Biochemist: The target is lipopolysaccharide core heptose(II)-phosphate phosphatase from Enterobacteriaceae.

Target sequence: MQNYNLYSSNTVRTIQSATWFSAGRSLTVDKKMMDCGSGIYASINTLLKKSQNKNIVIFTHNHCLTYIAKNKRGVKFDPDYLNALVMHAENGKLFLDGEFVPG

Starting minibinder: MKRREYELGGGVKLIVFRARKRSENSQWIFLFNLNVRDKEEAREALRELAEAMEESSDELLEELDEEEKDVIKEIFKLIKLFMERVRQ

In silico complex, binder last:
């Protein structure tokens, strides 16, 4: 398969959605992906370490995306379903690169 | 900081935040807000995204600088990967 590791928070909705988009059993559930405050960055960095050189996808919650957009860029983002944030990590730092807004 | 907003096909928007050049050893992170309950709903969601990507004009994409293009290319790559997985 490709160079992405998939993670979800521990709600039925996120696990269910991630399962269908993962099409298999390579999904890792991480309950800290429901904590949408300042601790989210430490949680993301933990997942990055588990993933070594691979990119990651995290199925999480609208208010986590909202928090990150406000905190990293000072912008209001009220994501609907299918919306995403695009970030990258470099030398332990996280950068918000974009917002993907279908519909 | 510069913020650019692009409208892709199908009413899909991409907002790109201007950032410094990314190193080759960086990792991409995508955070999705999704709610799909079965395989058919996932296929429908991915068809919508793929249609938007196919409707994007090459002229629009060429307005992006290299860092902005990297964001778009990675999103397209990820959507294609999901489509391949859902079809199985």
């Amino acid at each position: 398969m490709q160079n992405y590791n998939l993670y979800s928070s521990n709600t039925v909705r996120t696990i269910q959605s991630a399962t269908w988009f993962s099409a298999g059993r390579s999904l890792t559930v991480d309950k800290k992906m429901m904590d949408c405050g300042s601790g989210i960055y430490a949680s993301i960095n933990t997942l990055l370490k588990k993933s070594q050189n691979k990119n990651i996808v995290i199925f999480t919650h609208n208010h986590c995306l909202t928090y990150i957009a406000k905190n990293k860029r000072g912008v209001k983002f009220d994501p609907d379903y299918l919306n995403a944030l695009v970030m990258h990590a470099e030398n332990g730092k996280l950068f918000l690169d974009g917002e993907f807004v279908p519909g | 900081m510069k913020r650019r907003e692009y409208e892709l096909g199908g009413g899909v928007k991409l907002i790109v935040f201007r950032a410094r050049k990314r190193s080759e050893n960086s990792q991409w992170i995508f955070l999705f807000n999704l709610n799909v309950r079965d395989k058919e709903e996932a296929r429908e969601a991915l068809r919508e995204l793929a249609e938007a990507m196919e409707e994007s004009s090459d002229e629009l994409l060429e307005e992006l600088d290299e860092e902005e293009k990297d964001v778009i290319k990675e999103i397209f790559k990820l959507i294609k990967l999901f489509m391949e997985r859902v079809r199985q």

Structural biologist: All structures and binding outcomes here are computed, not measured.

Biochemist: Binder Arg20, in a loop, rests on target Phe95, while strand residue Phe32 packs against target Val57, Phe59 and Ala84. Is Arg20Leu with Phe32Tyr an upgrade?

Structural biologist: No, a large predicted downgrade, so the starting design remains our template. Leu20 leaves Phe95 and only grazes target His88. Tyr32 keeps the old contacts and adds target Leu82, but its hydroxyl may suit this nonpolar patch poorly. Either substitution could be responsible.

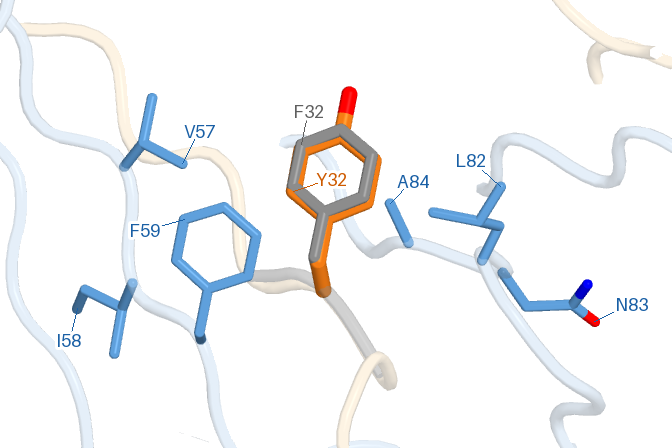
Phe32Tyr near target Val57, Phe59 and Ala84, with the old side chain gray, the new one orange and target residues blue. Each close-up shows one of several predicted models, with close polar atoms joined by dashes; some don't hold up in repeat predictions, and the text doesn't count them.

Biochemist: Binder strand residue Phe30 touches target Tyr4, Val57 and Val86; helical Lys39 lies on target Trp20. Give me a call on Phe30Tyr with Lys39Leu: keep, cut, or indifferent?

Structural biologist: Cut; predicted binding worsens. Leu39 still meets Trp20, but Tyr30 loses Tyr4, perhaps because the ring shifts to accommodate its hydroxyl.

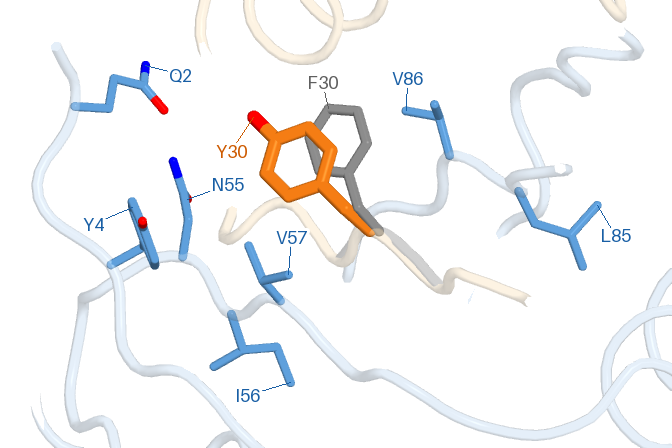
Phe30Tyr near target Tyr4, Val57 and Val86.

Biochemist: Binder Asn33, ending that strand, hydrogen-bonds to target Arg13 and the backbones of Asn62 and Asp80. Helical Glu74 bonds to target Tyr4. My colleague thinks Asn33His with Glu74Trp binds more poorly. Is that true?

Structural biologist: Your colleague is right: predicted binding is far weaker. No reliable pose emerges, so new contacts are unknown. Bulkier rings plausibly disrupt those hydrogen bonds.

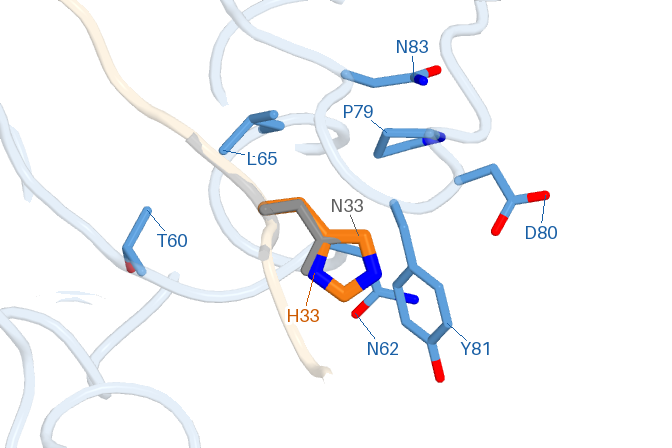
Asn33His near target Asn62, Asp80 and Tyr81.

Biochemist: The backbone of binder loop residue Arg37 bonds to target Trp20. Does binding survive Arg37Ala with Glu74Asp, which alters the partner of target Tyr4?

Structural biologist: No, it weakens sharply in the prediction. Ala37 loses Trp20 and only brushes target Arg13 and Gln16. Asp74 has no lasting contact, possibly being too short to reach Tyr4.

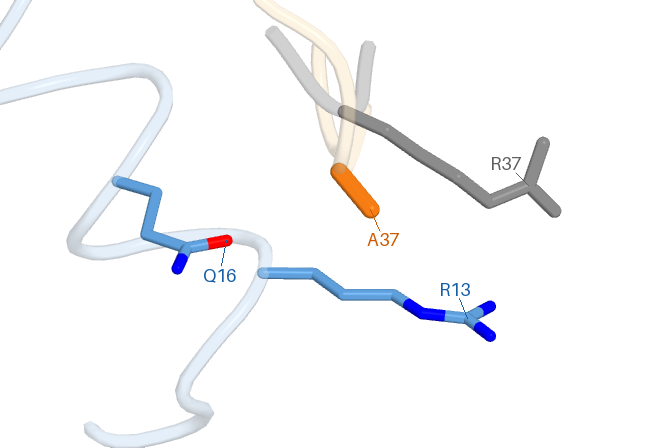
Arg37Ala near target Arg13 and Gln16, with the old binder overlaid on the new pose.

Biochemist: Next, Arg37Ser changes that same Trp20 contact site, alongside Ile79Gln, where the binder's helix packs on target Phe100. Does this candidate gain or lose affinity?

Structural biologist: It loses predicted affinity. Ser37 merely skims target Gln16, and polar Gln79 leaves Phe100. Both replacements of Arg37 lose a backbone bond, suggesting that arginine helps position the loop.

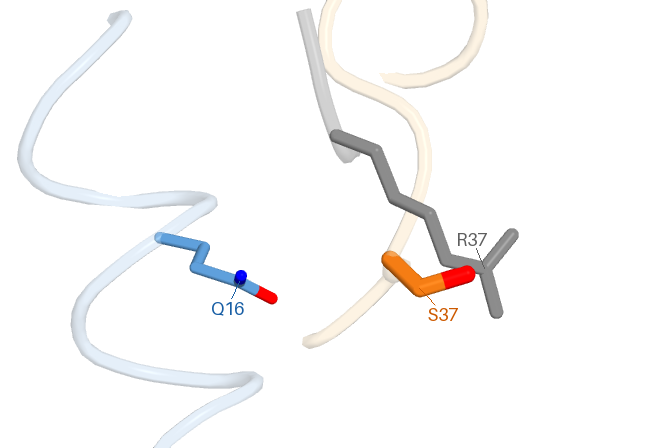
Arg37Ser beside target Gln16.

Biochemist: Binder loop residue Phe17 lies across target Arg73, Val75 and Leu96 through Glu99. Helical Phe82 packs on target Phe21, Val57 and Phe59. Is Phe17Glu with Phe82Ser predicted to bind more strongly?

Structural biologist: No, it appears far weaker. Glu17 forms a salt bridge with Arg73 but approaches the like-charged Glu99. Ser82 still touches Phe21 and bonds to its backbone, yet loses Val57 and Phe59. The polar gains probably cannot repay the lost packing.

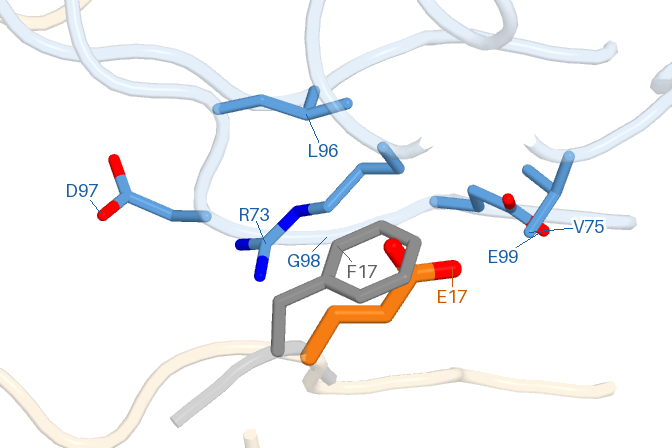
Phe17Glu near target Arg73, Asp97 and Glu99.

Biochemist: On the binder's strands, Lys13 pairs backbones with target Val101, and Ile29 nestles against target Ile44, Leu48, Ile56 and Met87. Is Lys13Ser with Ile29Arg an upgrade?

Structural biologist: No, a severe predicted downgrade, with no trustworthy pose. I suspect the arginine, since burying charge among hydrophobic side chains is costly, but it isn't tested alone.

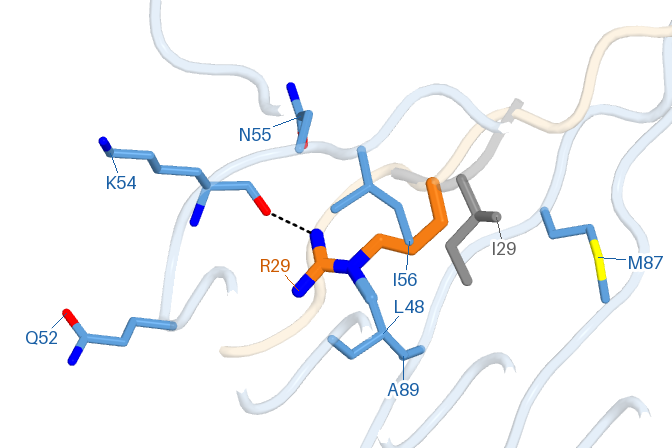
Ile29Arg near target Leu48, Ile56 and Met87.

Biochemist: Binder loop residue Asp38 grazes target Trp20, and helical Met53 grazes target Phe100. Keep or cut Asp38Tyr with Met53Lys, or are you indifferent?

Structural biologist: Cut; predicted binding worsens greatly. Tyr38 reaches target Tyr81, while Lys53 makes no stable contact. These small changes hardly explain the drop; lysine might disturb the binder's own packing.

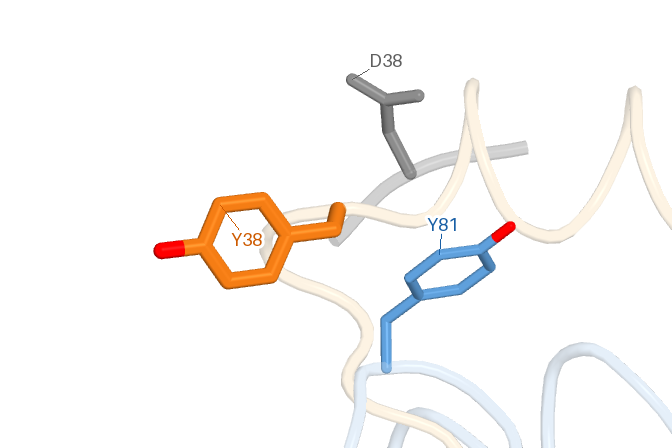
Asp38Tyr beside target Tyr81, with the old binder overlaid on the new pose.

Biochemist: Binder loop residue Val36 packs on target Ser17, Trp20 and Phe21. My colleague expects weaker binding from Val36Ile with Glu74Phe, at the Tyr4 hydrogen bond. Is that so?

Structural biologist: Yes, the prediction agrees. Ile36 keeps a backbone bond to Ser17 but trades its packing for target Tyr81, suggesting a displaced loop. Phe74 touches target Gln2, Tyr4 and Val57 but cannot supply the hydrogen bond.

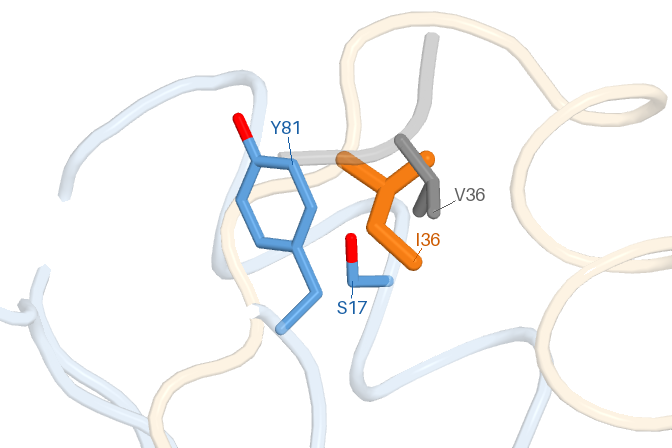
Val36Ile near target Ser17 and Tyr81, with the old binder overlaid on the new pose.

Biochemist: In the binder's loops, Ala19 just reaches target Asp97, as Asp38 does target Trp20. Does binding survive Ala19Val with Asp38Val intact?

Structural biologist: No, it is predicted to weaken greatly. Val19 packs on Asp97, Val38 has no persistent partner, and binder Val12 loses target Phe100 and Pro102. Branched side chains may strain these loops, though the contacts don't settle it.

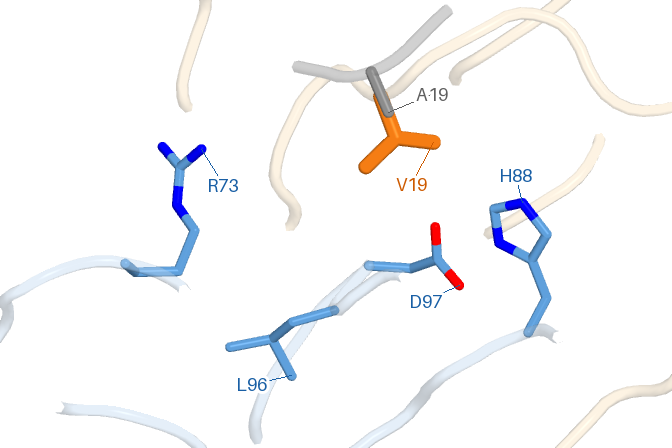
Ala19Val near target Leu96 and Asp97.

Biochemist: Binder strand residue Leu31 sits against target Ile58, Thr60, Leu65, Leu85 and Met87. Does Leu31Met, with Asp38Gln near target Trp20, gain or lose affinity?

Structural biologist: It loses affinity in the model. Met31 reaches target Ile44 and Ile68 but stops packing on Leu85; Gln38 finds no steady partner. Leucine may fit better, or Asp38 may help shape its loop.

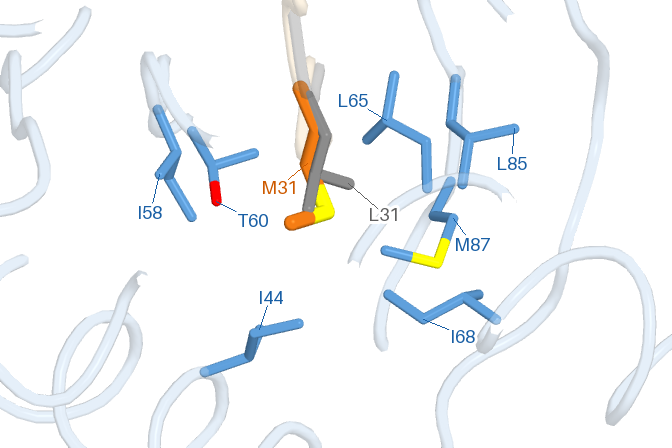
Leu31Met among target Ile44, Ile58, Leu65 and Ile68.

Biochemist: Binder Phe30 covers target Tyr4, Val57 and Val86, while the binder's own helical Val86 skims target Trp20, Phe21 and Ala23. Is Phe30Lys with Val86Ile predicted to bind more strongly?

Structural biologist: No, it appears weaker. Lys30 preserves strand pairing but packs only on Val57, and Ile86 makes no lasting contact. Lysine is probably a poor cover for this hydrophobic surface.

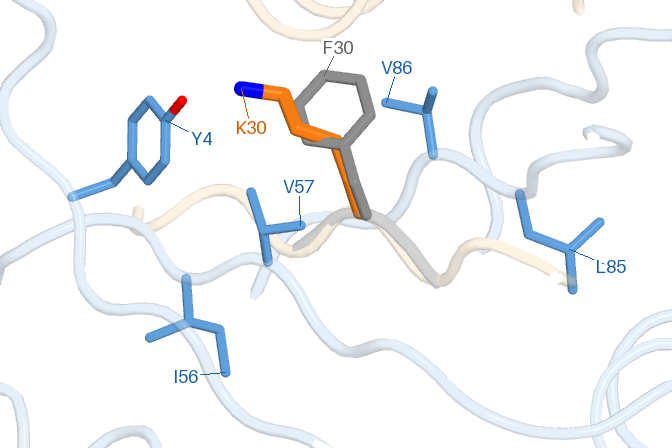
Phe30Lys near target Tyr4, Val57 and Val86.

Biochemist: Binder Phe17 spans target Arg73, Val75 and Leu96 through Glu99, and Phe82 meets target Phe21, Val57 and Phe59. Is Phe17Met with Phe82Glu an upgrade?

Structural biologist: No, a large predicted downgrade. Met17 retains Arg73, Leu96 and Glu99. Glu82 bonds to target Tyr4 and forms a salt bridge with target Arg25, but abandons Val57 and Phe59. As with serine, losing the ring at 82 is a plausible cost.

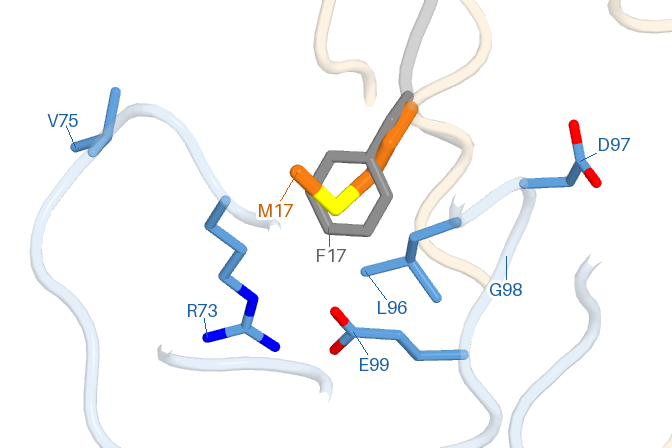
Phe17Met near target Arg73, Leu96 and Glu99.

Biochemist: Binder Phe32 packs on target Val57, Phe59 and Ala84; helical Glu48 has no regular target partner. What is your call on Phe32Leu with Glu48Arg?

Structural biologist: Cut; modelled binding worsens. Leu32 keeps the same neighbors but may fill the space less well. Arg48 only brushes target Pro102 and Gly103, and its charge reversal could also matter.

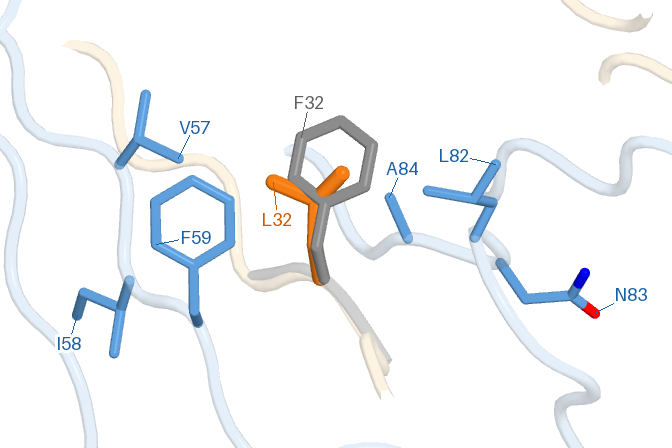
Phe32Leu near target Val57, Phe59 and Ala84.

Biochemist: Binder loop residue Arg22 leans on target His88, and Val36 on target Ser17, Trp20 and Phe21. Is my colleague right that Arg22Tyr with Val36Arg binds more poorly?

Structural biologist: Yes, according to the prediction. Tyr22 keeps His88 and adds a hydrogen bond to target Asp97, but Arg36 loses valine's contacts and only grazes target Arg13. That spot seems to prefer a compact nonpolar residue.

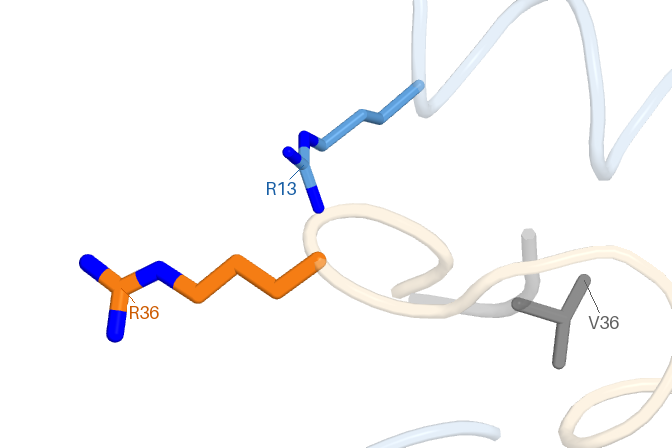
Val36Arg beside target Arg13, with the old binder overlaid on the new pose.

Biochemist: Binder Phe17 rests on target Arg73, Val75 and Leu96 through Glu99, while its loop neighbor Arg18 brushes Arg73. Does binding survive Phe17Met with Arg18Pro intact?

Structural biologist: Yes, and it is predicted to improve, so this becomes the template. Met17 packs on Arg73, gains a backbone bond to it and stays paired with target Asp97. Pro18 skims Leu96 and Asp97. Proline may stiffen the loop, and it removes a positive charge near Arg73, though the credit can't be divided. Met17's presence here points toward Phe82Glu as the earlier liability.

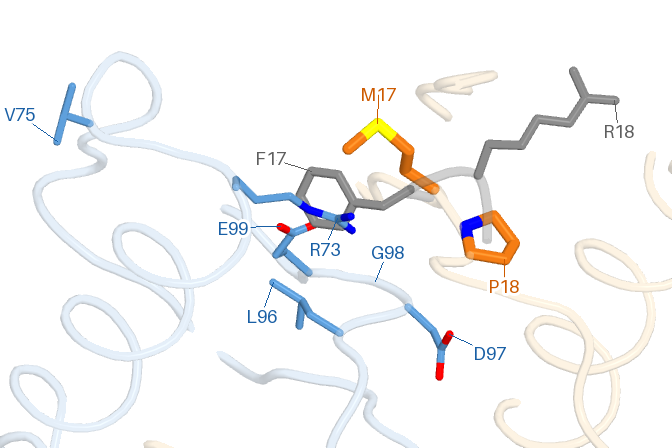
Phe17Met and Arg18Pro near target Arg73, Leu96 and Asp97.

Biochemist: In this template, binder Val36 packs on target Ser17 and Phe21, and Asp38 grazes target Trp20. Does Val36Arg with Asp38Phe gain or lose affinity?

Structural biologist: It loses predicted affinity, so the template stands. Arg36 keeps just a backbone bond to Ser17, and Phe38 barely reaches target Tyr81. Lost valine packing is again a possible cause.

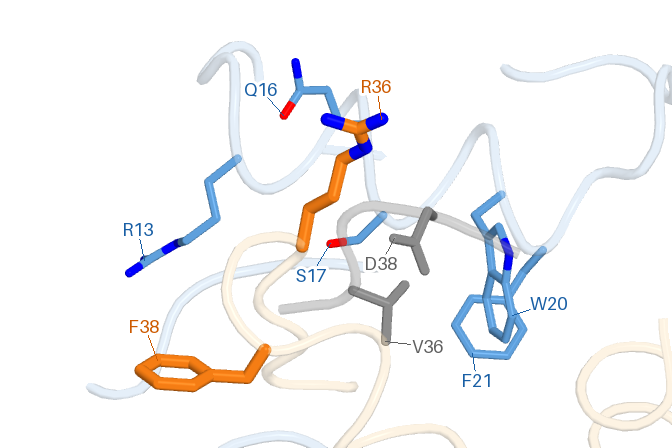
Val36Arg and Asp38Phe near target Ser17, Trp20 and Phe21.

Biochemist: On the binder's helices, Ala45 now has no steady target contact, and Val86 skims target Trp20 and Phe21. Is Ala45Leu with Val86Tyr predicted to bind more strongly?

Structural biologist: Yes, it appears stronger, and both substitutions carry forward. Leu45 reaches Phe21. Tyr86 packs on target Ala23 and hydrogen-bonds to Trp20's backbone. The larger side chains probably close gaps around this target helix, although neither is tested separately.

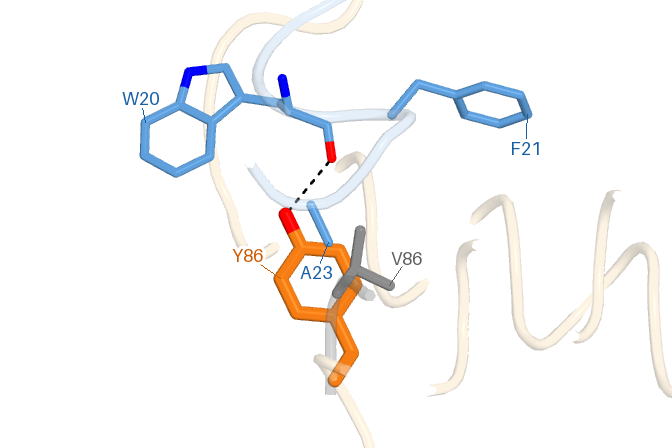
Val86Tyr near target Trp20, Phe21 and Ala23.

Biochemist: Which design comes out best overall?

Structural biologist: The one carrying Phe17Met, Arg18Pro, Ala45Leu and Val86Tyr. Its interface is confidently modelled, and it is predicted to bind better than the start.

Final sequence: MKRREYELGGGVKLIVMPARKRSENSQWIFLFNLNVRDKEEARELLRELAEAMEESSDELLEELDEEEKDVIKEIFKLIKLFMERYRQ

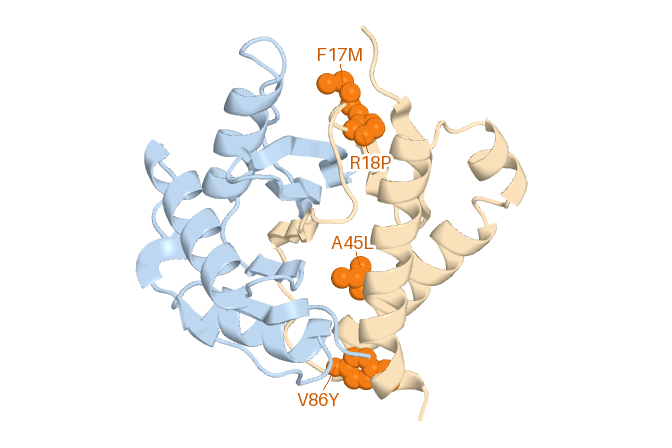
The final complex, with the target pale blue, the binder pale orange and the changed side chains as orange spheres.

Biochemist: So what does this target want from a binder?

Structural biologist: The predictions favor a binder strand, residues 27 to 33, pairing with target strands on both sides. It carries aliphatic Ile29 and Leu31, aromatic Phe30 and Phe32, and hydrogen-bonding Asn33. Another strand pairs with target Glu99 through Gly103, followed by the Met17 and Pro18 loop near target Arg73.

Around target Trp20 and Phe21, they favor compact Val36, the native Arg37 and Asp38, hydrophobic Leu45 and Phe82, and Tyr86 with its hydroxyl. Binder Glu74 suits target Tyr4.

They disfavor charged or polar replacements at binder positions 29, 30, 32 and 82, and reshaping the loop from 36 to 38. New salt bridges do not appear to make up for lost hydrophobic packing. Since the substitutions all come in pairs, these individual preferences remain inferences.